Side-chain preferences of a nanobody designed against an Hsp20/alpha crystallin family protein

The target is an Hsp20/alpha crystallin family protein from a Deltaproteobacteria bacterium: MAEERKRVVVPMVNMMHDDGDTGLRIEVDLAGASKDSIELDMGTAGFCVRAEADSFRYESCFMLAHEVKPQEAKARFESGLLTVTVPFRESIHGHKVSIQ

The starting binder is a nanobody of 123 residues: QVQLQESGGGLVQPGGSLRLSCAASGDTSGVGFFGWYRQAPGHQRELVAVKIDEDREFYTESVKGRFTISRDNARKMVYLQMNSLKPEDTAVYYCNAAGAGEGGNSPFYVAYWGQGTQVTVSS

This is the structural model for those sequences.
Amino acid sequence: MAEERKRVVVPMVNMMHDDGDTGLRIEVDLAGASKDSIELDMGTAGFCVRAEADSFRYESCFMLAHEVKPQEAKARFESGLLTVTVPFRESIHGHKVSIQ
Amino acid sequence: QVQLQESGGGLVQPGGSLRLSCAASGDTSGVGFFGWYRQAPGHQRELVAVKIDEDREFYTESVKGRFTISRDNARKMVYLQMNSLKPEDTAVYYCNAAGAGEGGNSPFYVAYWGQGTQVTVSS
């Protein structure tokens, strides 16, 4: 049995609305990670990420303030940065409610 | 306000199984994440399993293949089935619920924790 495992680091995350407020752009700092090691699991209310570096690994889950359409998420990894775009499930601007 | 109540902890031999339960009560309408975390003496609280949505789960590497998180939305229950338990699984296990605090563009969220249930794996 291995007695020692890599230290787990929580990556820095930046989230912002896209142009037009139809979805999120999420930036995850995975500096040092190999692209082939990245796993991104997107749900409607959050996501989890795992990645391996030489002497440590990333493993964490993050909440989203609004529900998204995870099946429409797109991810790109370049220069240590994982960039994810995902549309919101419903409009975030609210709506009028009819009174009966 | 969400309240969480864990049950199912106890003493078990290596190789044994336990099933943890977490009952959620109060206003759960905004909860999007349920999860289990654990804390052993001398260690910081660590992620064990998160139910990301109804079809997606996330597990820390040391429990993958041995633990299963599940959720019963109708009963407001979250479970952690723990099989093939090892001494290094000994910890206080915490149920966690988190969700958006307000709708709209706000990024803030609220997290709720149970008081924890002790799991001890020893021969």
């Amino acid at each position: 049995m291995a007695e020692e495992r890599k230290r787990v680091v929580v990556p820095m995350v930046n989230m912002m609305h896209d142009d037009g407020d139809t979805g999120l752009r999420i930036e995850v700092d995975l500096a040092g990670a190999s692209k082939d090691s990245i796993e991104l699991d997107m749900g409607t209310a959050g996501f989890c990420v795992r990645a391996e570096a030489d002497s440590f690994r990333y493993e964490s889950c993050f909440m989203l303030a609004h529900e998204v359409k995870p099946q429409e998420a797109k991810a790109r990894f370049e220069s240590g940065l994982l960039t994810v775009t995902v549309p919101f499930r419903e409009s975030i601007h609210g709506h009028k409610v009819s009174i009966q | 306000q969400v309240q969480l109540q864990e049950s199912g902890g106890g003493l078990v031999q290596p190789g044994g199984s336990l099933r943890l339960s977490c009952a959620a009560s109060g206003d759960t309408s905004g909860v999007g994440f349920f999860g289990w975390y654990r804390q052993a003496p001398g260690h910081q609280r660590e992620l064990v399993a998160v139910k990301i949505d109804e079809d997606r789960e996330f597990y820390t590497e040391s429990v993958k293949g041995r633990f299963t998180i599940s959720r019963d939305n109708a009963r407001k229950m979250v479970y952690l089935q723990m099989n093939s338990l090892k001494p290094e699984d000994t910890a206080v296990y915490y149920c966690n619920a988190a969700g958006a605090g307000e709708g709209g563009n706000s990024p803030f969220y609220v997290a709720y924790w149970g008081q924890g249930t002790q799991v001890t794996v020893s021969s």

Numbering is sequential along each chain and follows no antibody scheme. The site lies mainly on target strands spanning E39 to M42, G46 to R50 and E59 to M63, with nearby loops. It combines nonpolar side chains, including C48, C61, F62 and M63, with charged ones, including D41, R50 and E59. The binder meets this surface with both its CDR loops and its framework.

All structures and binding effects described here are computed, and only experiment could confirm them. Each trial mutates the baseline, meaning the best design so far, and is compared with it.

1. The first mutation is F to H at position 33 in CDR1, where the phenylalanine rests against target G46, C61, F62 and M63. Computed against the baseline, the outcome is strongly negative for binding. The variant cannot be placed reliably on the target, so its contacts are unknown. A polar imidazole is probably a poor partner for this largely nonpolar patch.

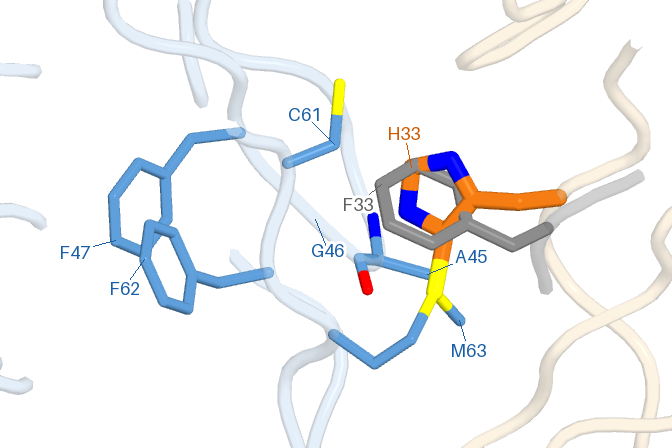
F to H at position 33, with the old side chain in gray, the new one in orange and target residues, including G46, C61, F62 and M63, in blue. Throughout, dashed lines are the polar contacts of just the one model drawn; the description keeps to bonds found in a majority of the models.

2. Two CDR2 mutations come together, V to I at position 50 and R to G at position 56. The valine contacts target C48 and C61, and the arginine hydrogen-bonds to the backbone of target M42. Predicted binding trails far behind that of the baseline, and no dependable pose emerges. Crowding by isoleucine, loss of the hydrogen bond or a looser loop could each contribute, but the trial cannot separate them.

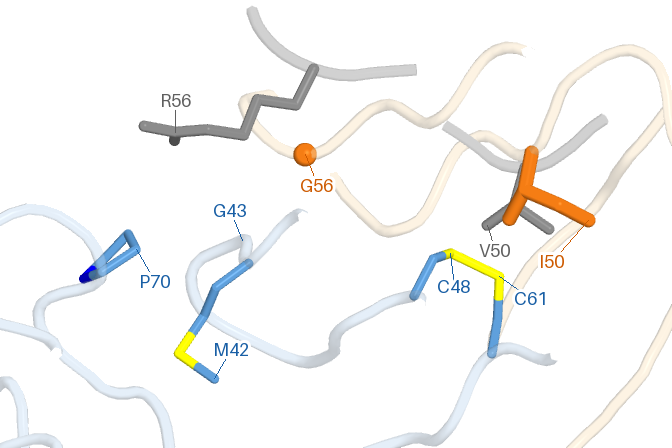
V to I at position 50 and R to G at position 56, with target M42, C48 and C61.

3. A to L at position 98 changes a CDR3 residue that grazes target M63. Once leucine is introduced, the modelled interaction strengthens, and this variant becomes the baseline. L98 lightly touches target C61 and M63, while binder D53 gains a hydrogen bond to target T44. Better cover of the nonpolar patch may help, although such light contact explains the gain only in part.

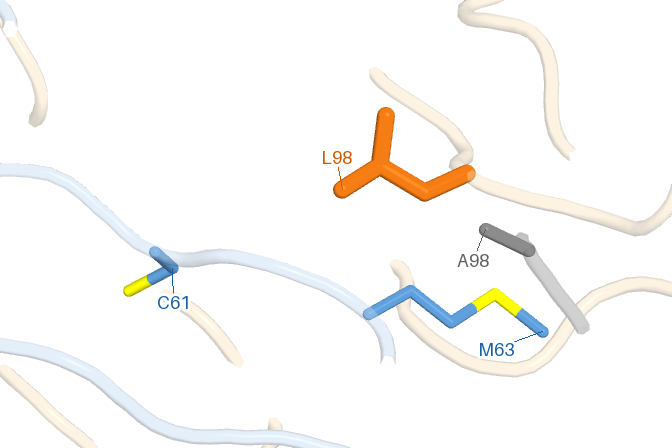
A to L at position 98, with target C61 and M63.

4. F to I at position 58 replaces a CDR2 ring lying against target C48, R50 and E59. Assessed against the target, the variant gives a large loss in predicted affinity. Its placement is too uncertain for contacts to be read. A compact, branched side chain presumably cannot supply the flat surface that the ring offers these residues.

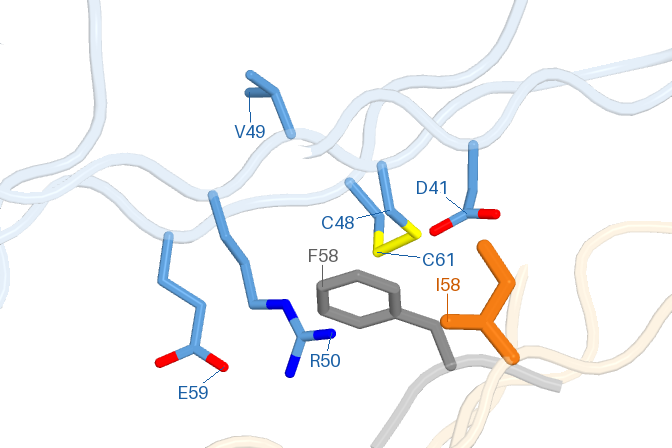
F to I at position 58, with target C48, R50, E59 and their neighbours.

5. F to L at position 58 is paired with Y to F at position 109 in CDR3. Binder F58 contacts target C48, R50 and E59, and binder Y109 leans on target M63. The variant shows greatly reduced binding in the prediction and has no trustworthy pose. Losing the ring at position 58 is a plausible cause, given trial 4, but removal of the tyrosine hydroxyl is not tested alone.

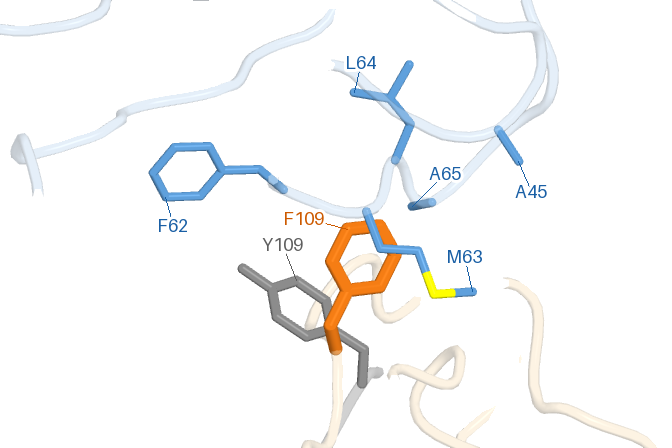
Y to F at position 109, with the variant laid onto the earlier design's pose beside target F62, M63 and L64.

6. F to W at position 58 again replaces the ring that meets target C48, R50 and E59. The computed outcome is strongly positive for binding, and the mutation is carried forward. W58 spreads over target E39, D41, C48, V49, R50 and C61 and hydrogen-bonds to target E59. Elsewhere, binder R38 is no longer near the like-charged target R5, and binder E46 loses a salt bridge to target R57. The indole probably suits this spot because it spans neighbouring strands and also carries a hydrogen-bond donor.

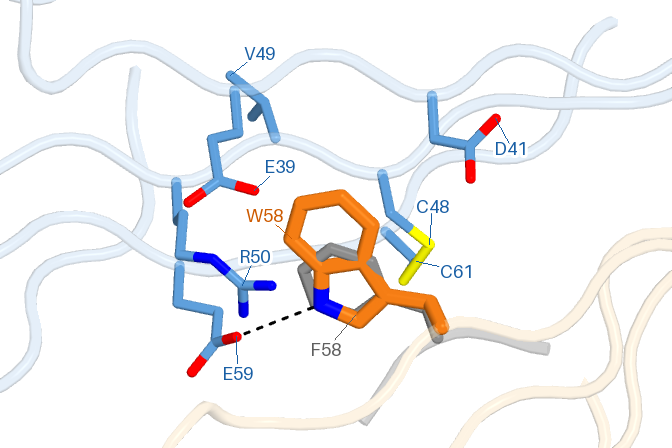
F to W at position 58, with target E39, D41, C48, V49, R50, E59 and C61.

7. F to M at position 33 accompanies I to L at position 52 in CDR2. In the baseline, the phenylalanine touches target A45, G46, C61 and F62, and the isoleucine touches target D41 and C48. Predicted binding surpasses that of the baseline, so both mutations are kept. M33 settles against target G46, F62 and M63, L52 adds target F47 to the earlier contacts, and binder L47 reaches target C61. The new nonpolar shapes may fit the surface more closely, though neither can be credited alone.

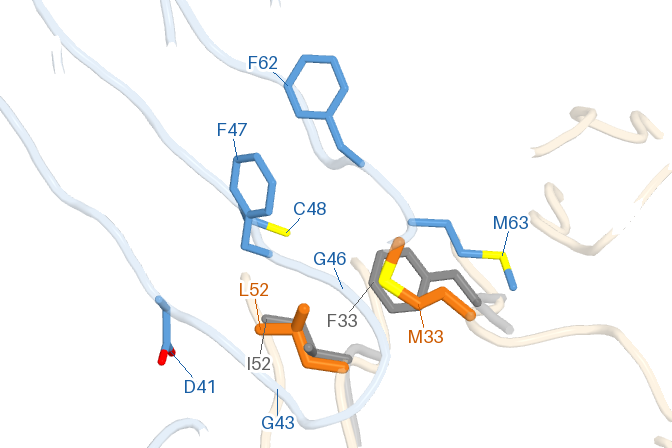
F to M at position 33 and I to L at position 52, with target D41, G46, F47, C48, F62 and M63.

8. F to Y at position 34 alters a CDR1 residue with no lasting target contact. With tyrosine in place, the modelled interaction persists essentially unaltered, and the baseline stays. Y34 also fails to engage the target, which probably explains why the added hydroxyl matters little.

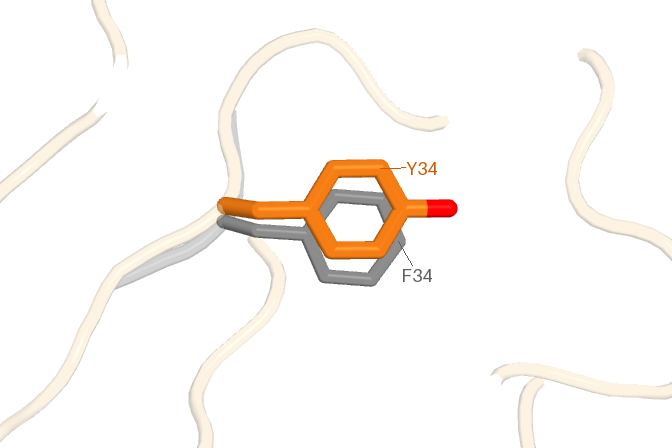
F to Y at position 34, with no target residue close enough to be drawn.

9. G to Y at position 99 puts a ring on a CDR3 residue that only brushes target M63. The calculation gives a loss in affinity, and glycine is retained. Y99 makes the same marginal contact, so the contacts do not explain the loss. The loop may need the small size or backbone freedom of glycine.

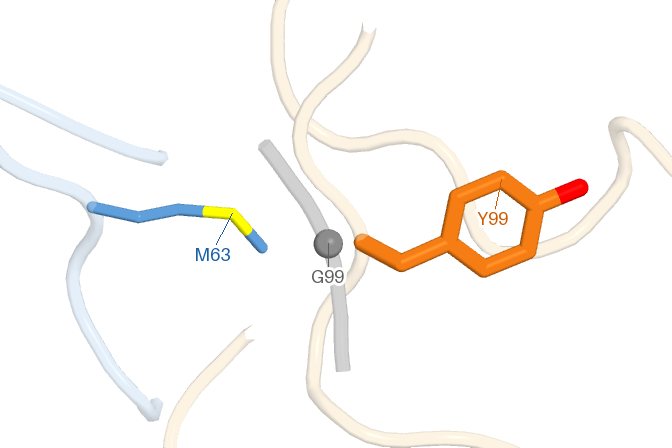
G to Y at position 99, with target M63.

10. G to L at position 99 replaces the same glycine at the edge of target M63. This variant shows reduced predicted binding. L99 still only skims that methionine, while binder R56 loses its salt bridge to target D41 and binder W58 trades packing against target E39 and V49 for E59. Since aromatic and aliphatic replacements both do worse, bulk here may disturb how the binder sits.

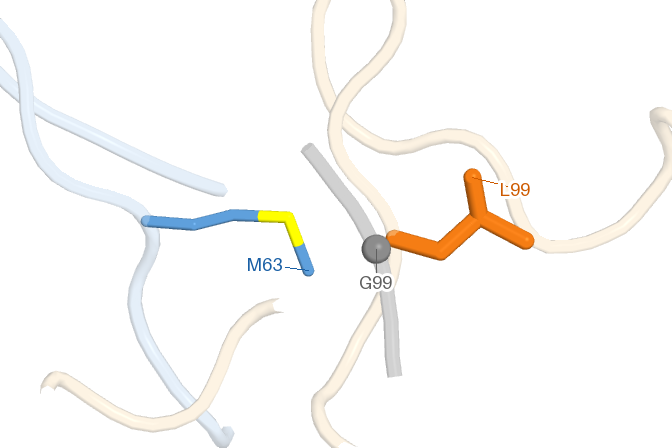
G to L at position 99, with target M63.

11. M to H at position 33 is combined with A to W at position 100 in CDR3. The methionine lies against target G46, F62 and M63, and the alanine just reaches target M63. Relative to the baseline, the computed outcome is strongly negative for binding. H33 keeps only target M63, although W100 contacts target M63, L64 and A65 and hydrogen-bonds to the L64 backbone, and binder L52 gains target G46. Trial 1 makes histidine the likelier cause, but the effect of W100 alone is unknown.

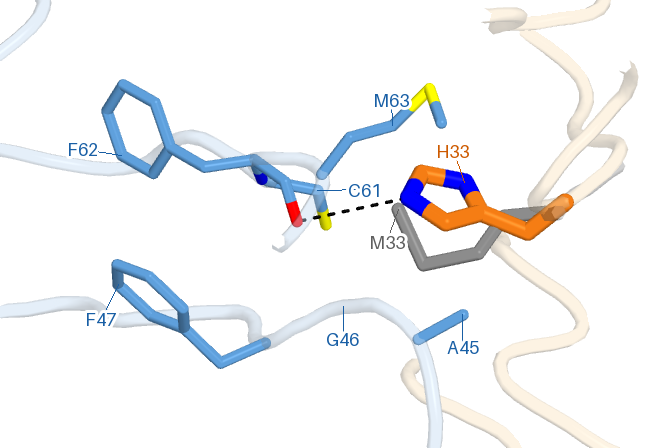
M to H at position 33, with target G46, F62, M63 and their neighbours.

12. W to N at position 58 comes with S to I at position 106 in CDR3. The tryptophan covers the strands around target C48 and bonds to target E59, whereas the serine has no stable contact. Expected binding falls far below that of the baseline. N58 touches target C48 and hydrogen-bonds to target D41 and R50, and I106 remains unengaged. Binder M33 loses target F62, binder E61 loses its salt bridge to target R50, and binder L47 shifts from target S60 to E59. The new hydrogen bonds apparently cannot replace broad aromatic packing.

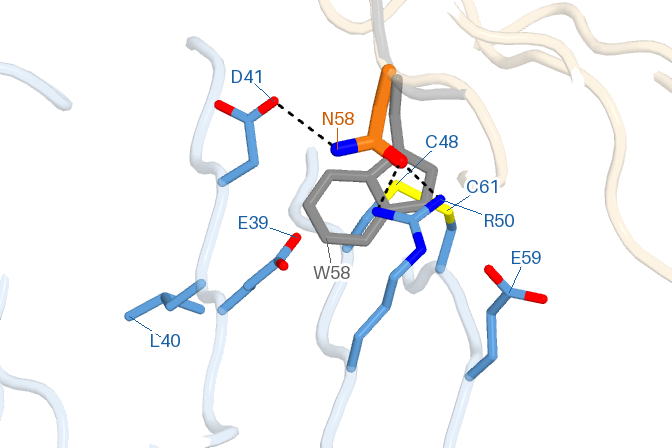
W to N at position 58, with target D41, C48, R50 and E59.

13. S to N at position 106 changes that same unengaged serine on its own. After the exchange, the modelled interaction remains about the same, and the baseline is kept. N106 finds no regular partner on the target. This tolerance points to position 58 as the source of the preceding loss, although isoleucine at 106 is not isolated.

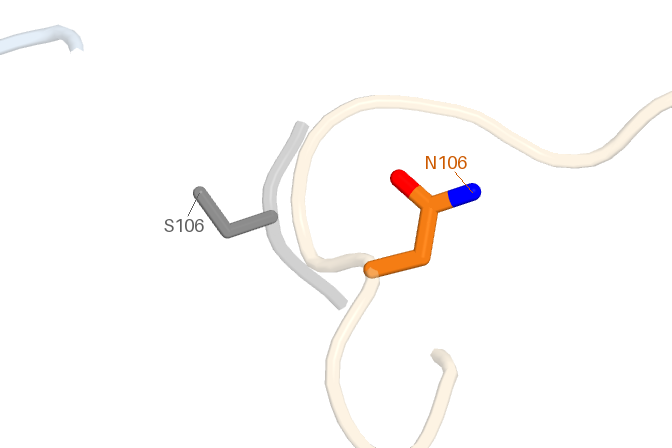
S to N at position 106, with the old binder laid onto the new pose and no target residue close enough to be drawn.

14. L to I at position 52 is paired with W to I at position 58. The leucine contacts target D41, F47 and C48, and the tryptophan reaches from target E39 across to C61. The result is a large loss in computed affinity. I52 gives up target F47, and I58 retains only target D41, C48 and R50. Binder R56 loses its salt bridge to target D41, binder L47 moves from target S60 and C61 to E59, and binder L98 gains target C61. In line with trial 4, the missing ring is probably the main cost.

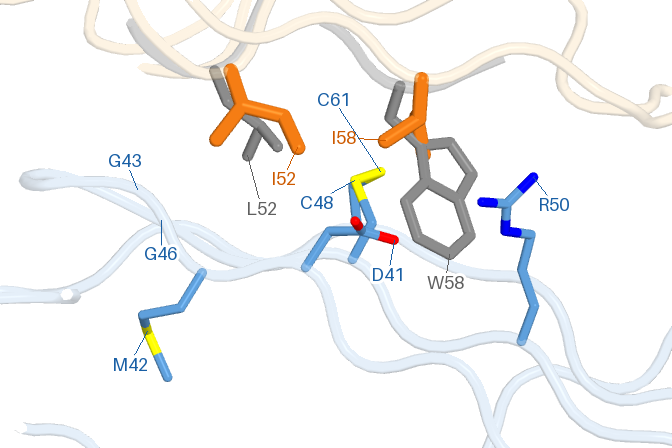
W to I at position 58 and L to I at position 52, with target D41, C48, R50 and C61.

15. G to L at position 30 enlarges a CDR1 residue in faint contact with target M63. The variant shows essentially unchanged predicted binding and is not adopted. L30 touches that methionine just as faintly, suggesting that the position is too peripheral for the added nonpolar surface to count.

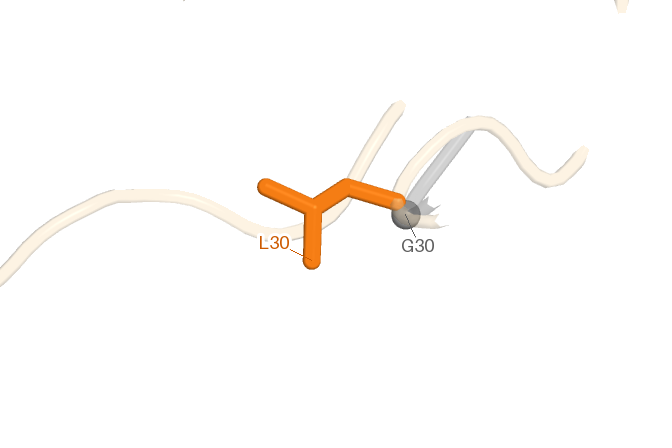
G to L at position 30, with no target residue close enough to be drawn.

16. L to F at position 52 replaces the leucine resting on target D41, F47 and C48. Computed against the baseline, the outcome is about flat for binding, and leucine stays. F52 keeps those contacts and adds target G43 and G46, while binder L47 loses target C61. The position seems to have room for a ring, with the gains perhaps offset by the lost packing.

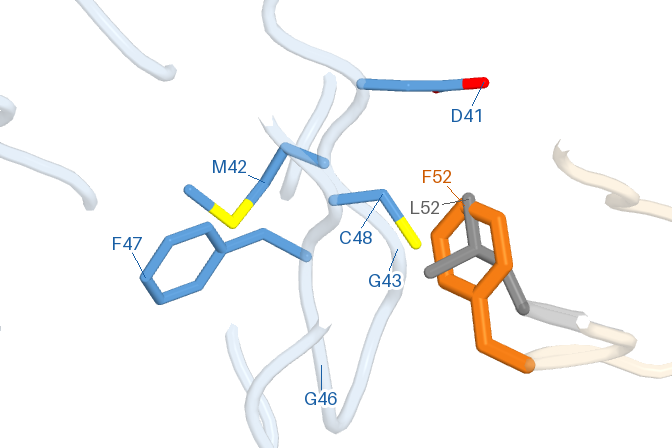
L to F at position 52, with target D41, G43, G46, F47 and C48.

17. P to F at position 107 changes a CDR3 proline that makes no consistent target contact. Predicted binding resembles that of the baseline, which is retained. F107 lies against target A65, but this contact at the margin of the site is presumably too small to matter.

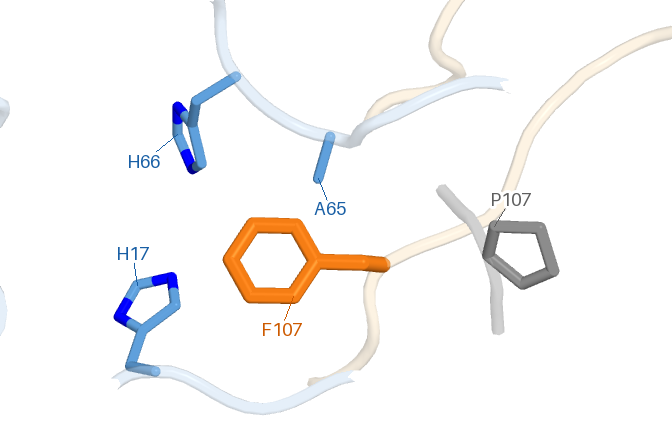
P to F at position 107, with the old binder laid onto the new pose beside target H17, A65 and H66.

The best design overall is that of trial 7, which is predicted to bind far better than the start and has a confidently modelled interface. It carries F to M at position 33, I to L at position 52, F to W at position 58 and A to L at position 98.

Its sequence is: QVQLQESGGGLVQPGGSLRLSCAASGDTSGVGMFGWYRQAPGHQRELVAVKLDEDREWYTESVKGRFTISRDNARKMVYLQMNSLKPEDTAVYYCNALGAGEGGNSPFYVAYWGQGTQVTVSS

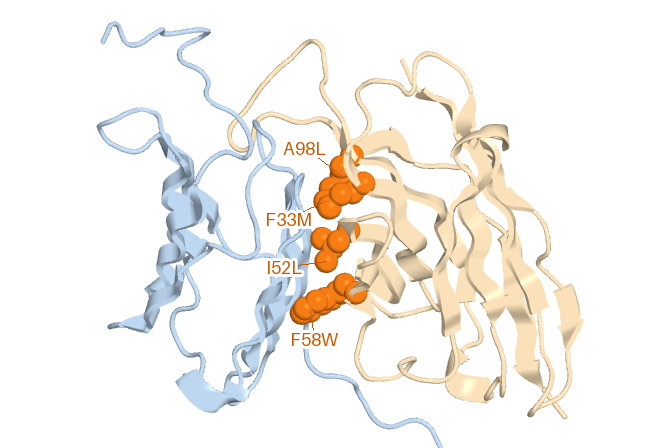
The final complex, with the target in pale blue, the binder in pale orange and the side chains that differ from the start as orange spheres.

The predictions favor a binder that covers the target strands around C48, C61 and M63 with well-fitted nonpolar side chains. The clearest preference is for a large aromatic at binder position 58, where tryptophan adds both reach and a hydrogen bond to target E59. Position 33 suits a nonpolar residue, and position 52 accepts leucine or phenylalanine, with M33 and L52 favored as a pair over the starting residues. Leucine is preferred to alanine at position 98, where it joins binder Y109 against target M63. Around this core, the modelled interface includes salt bridges from binder R56 to target D41 and from binder E61 to target R50, along with hydrogen bonds from binder D53, Y59 and T60, although none is tested in isolation.

The predictions disfavor smaller aliphatic or polar residues at position 58, histidine at position 33, bulky replacements for G99, and the combination of I50 with G56. The single mutations tried at binder positions 30, 34, 106 and 107 make little difference. Against this target, predicted binding appears to depend more on the fit of the central side chains than on extra contacts at the rim.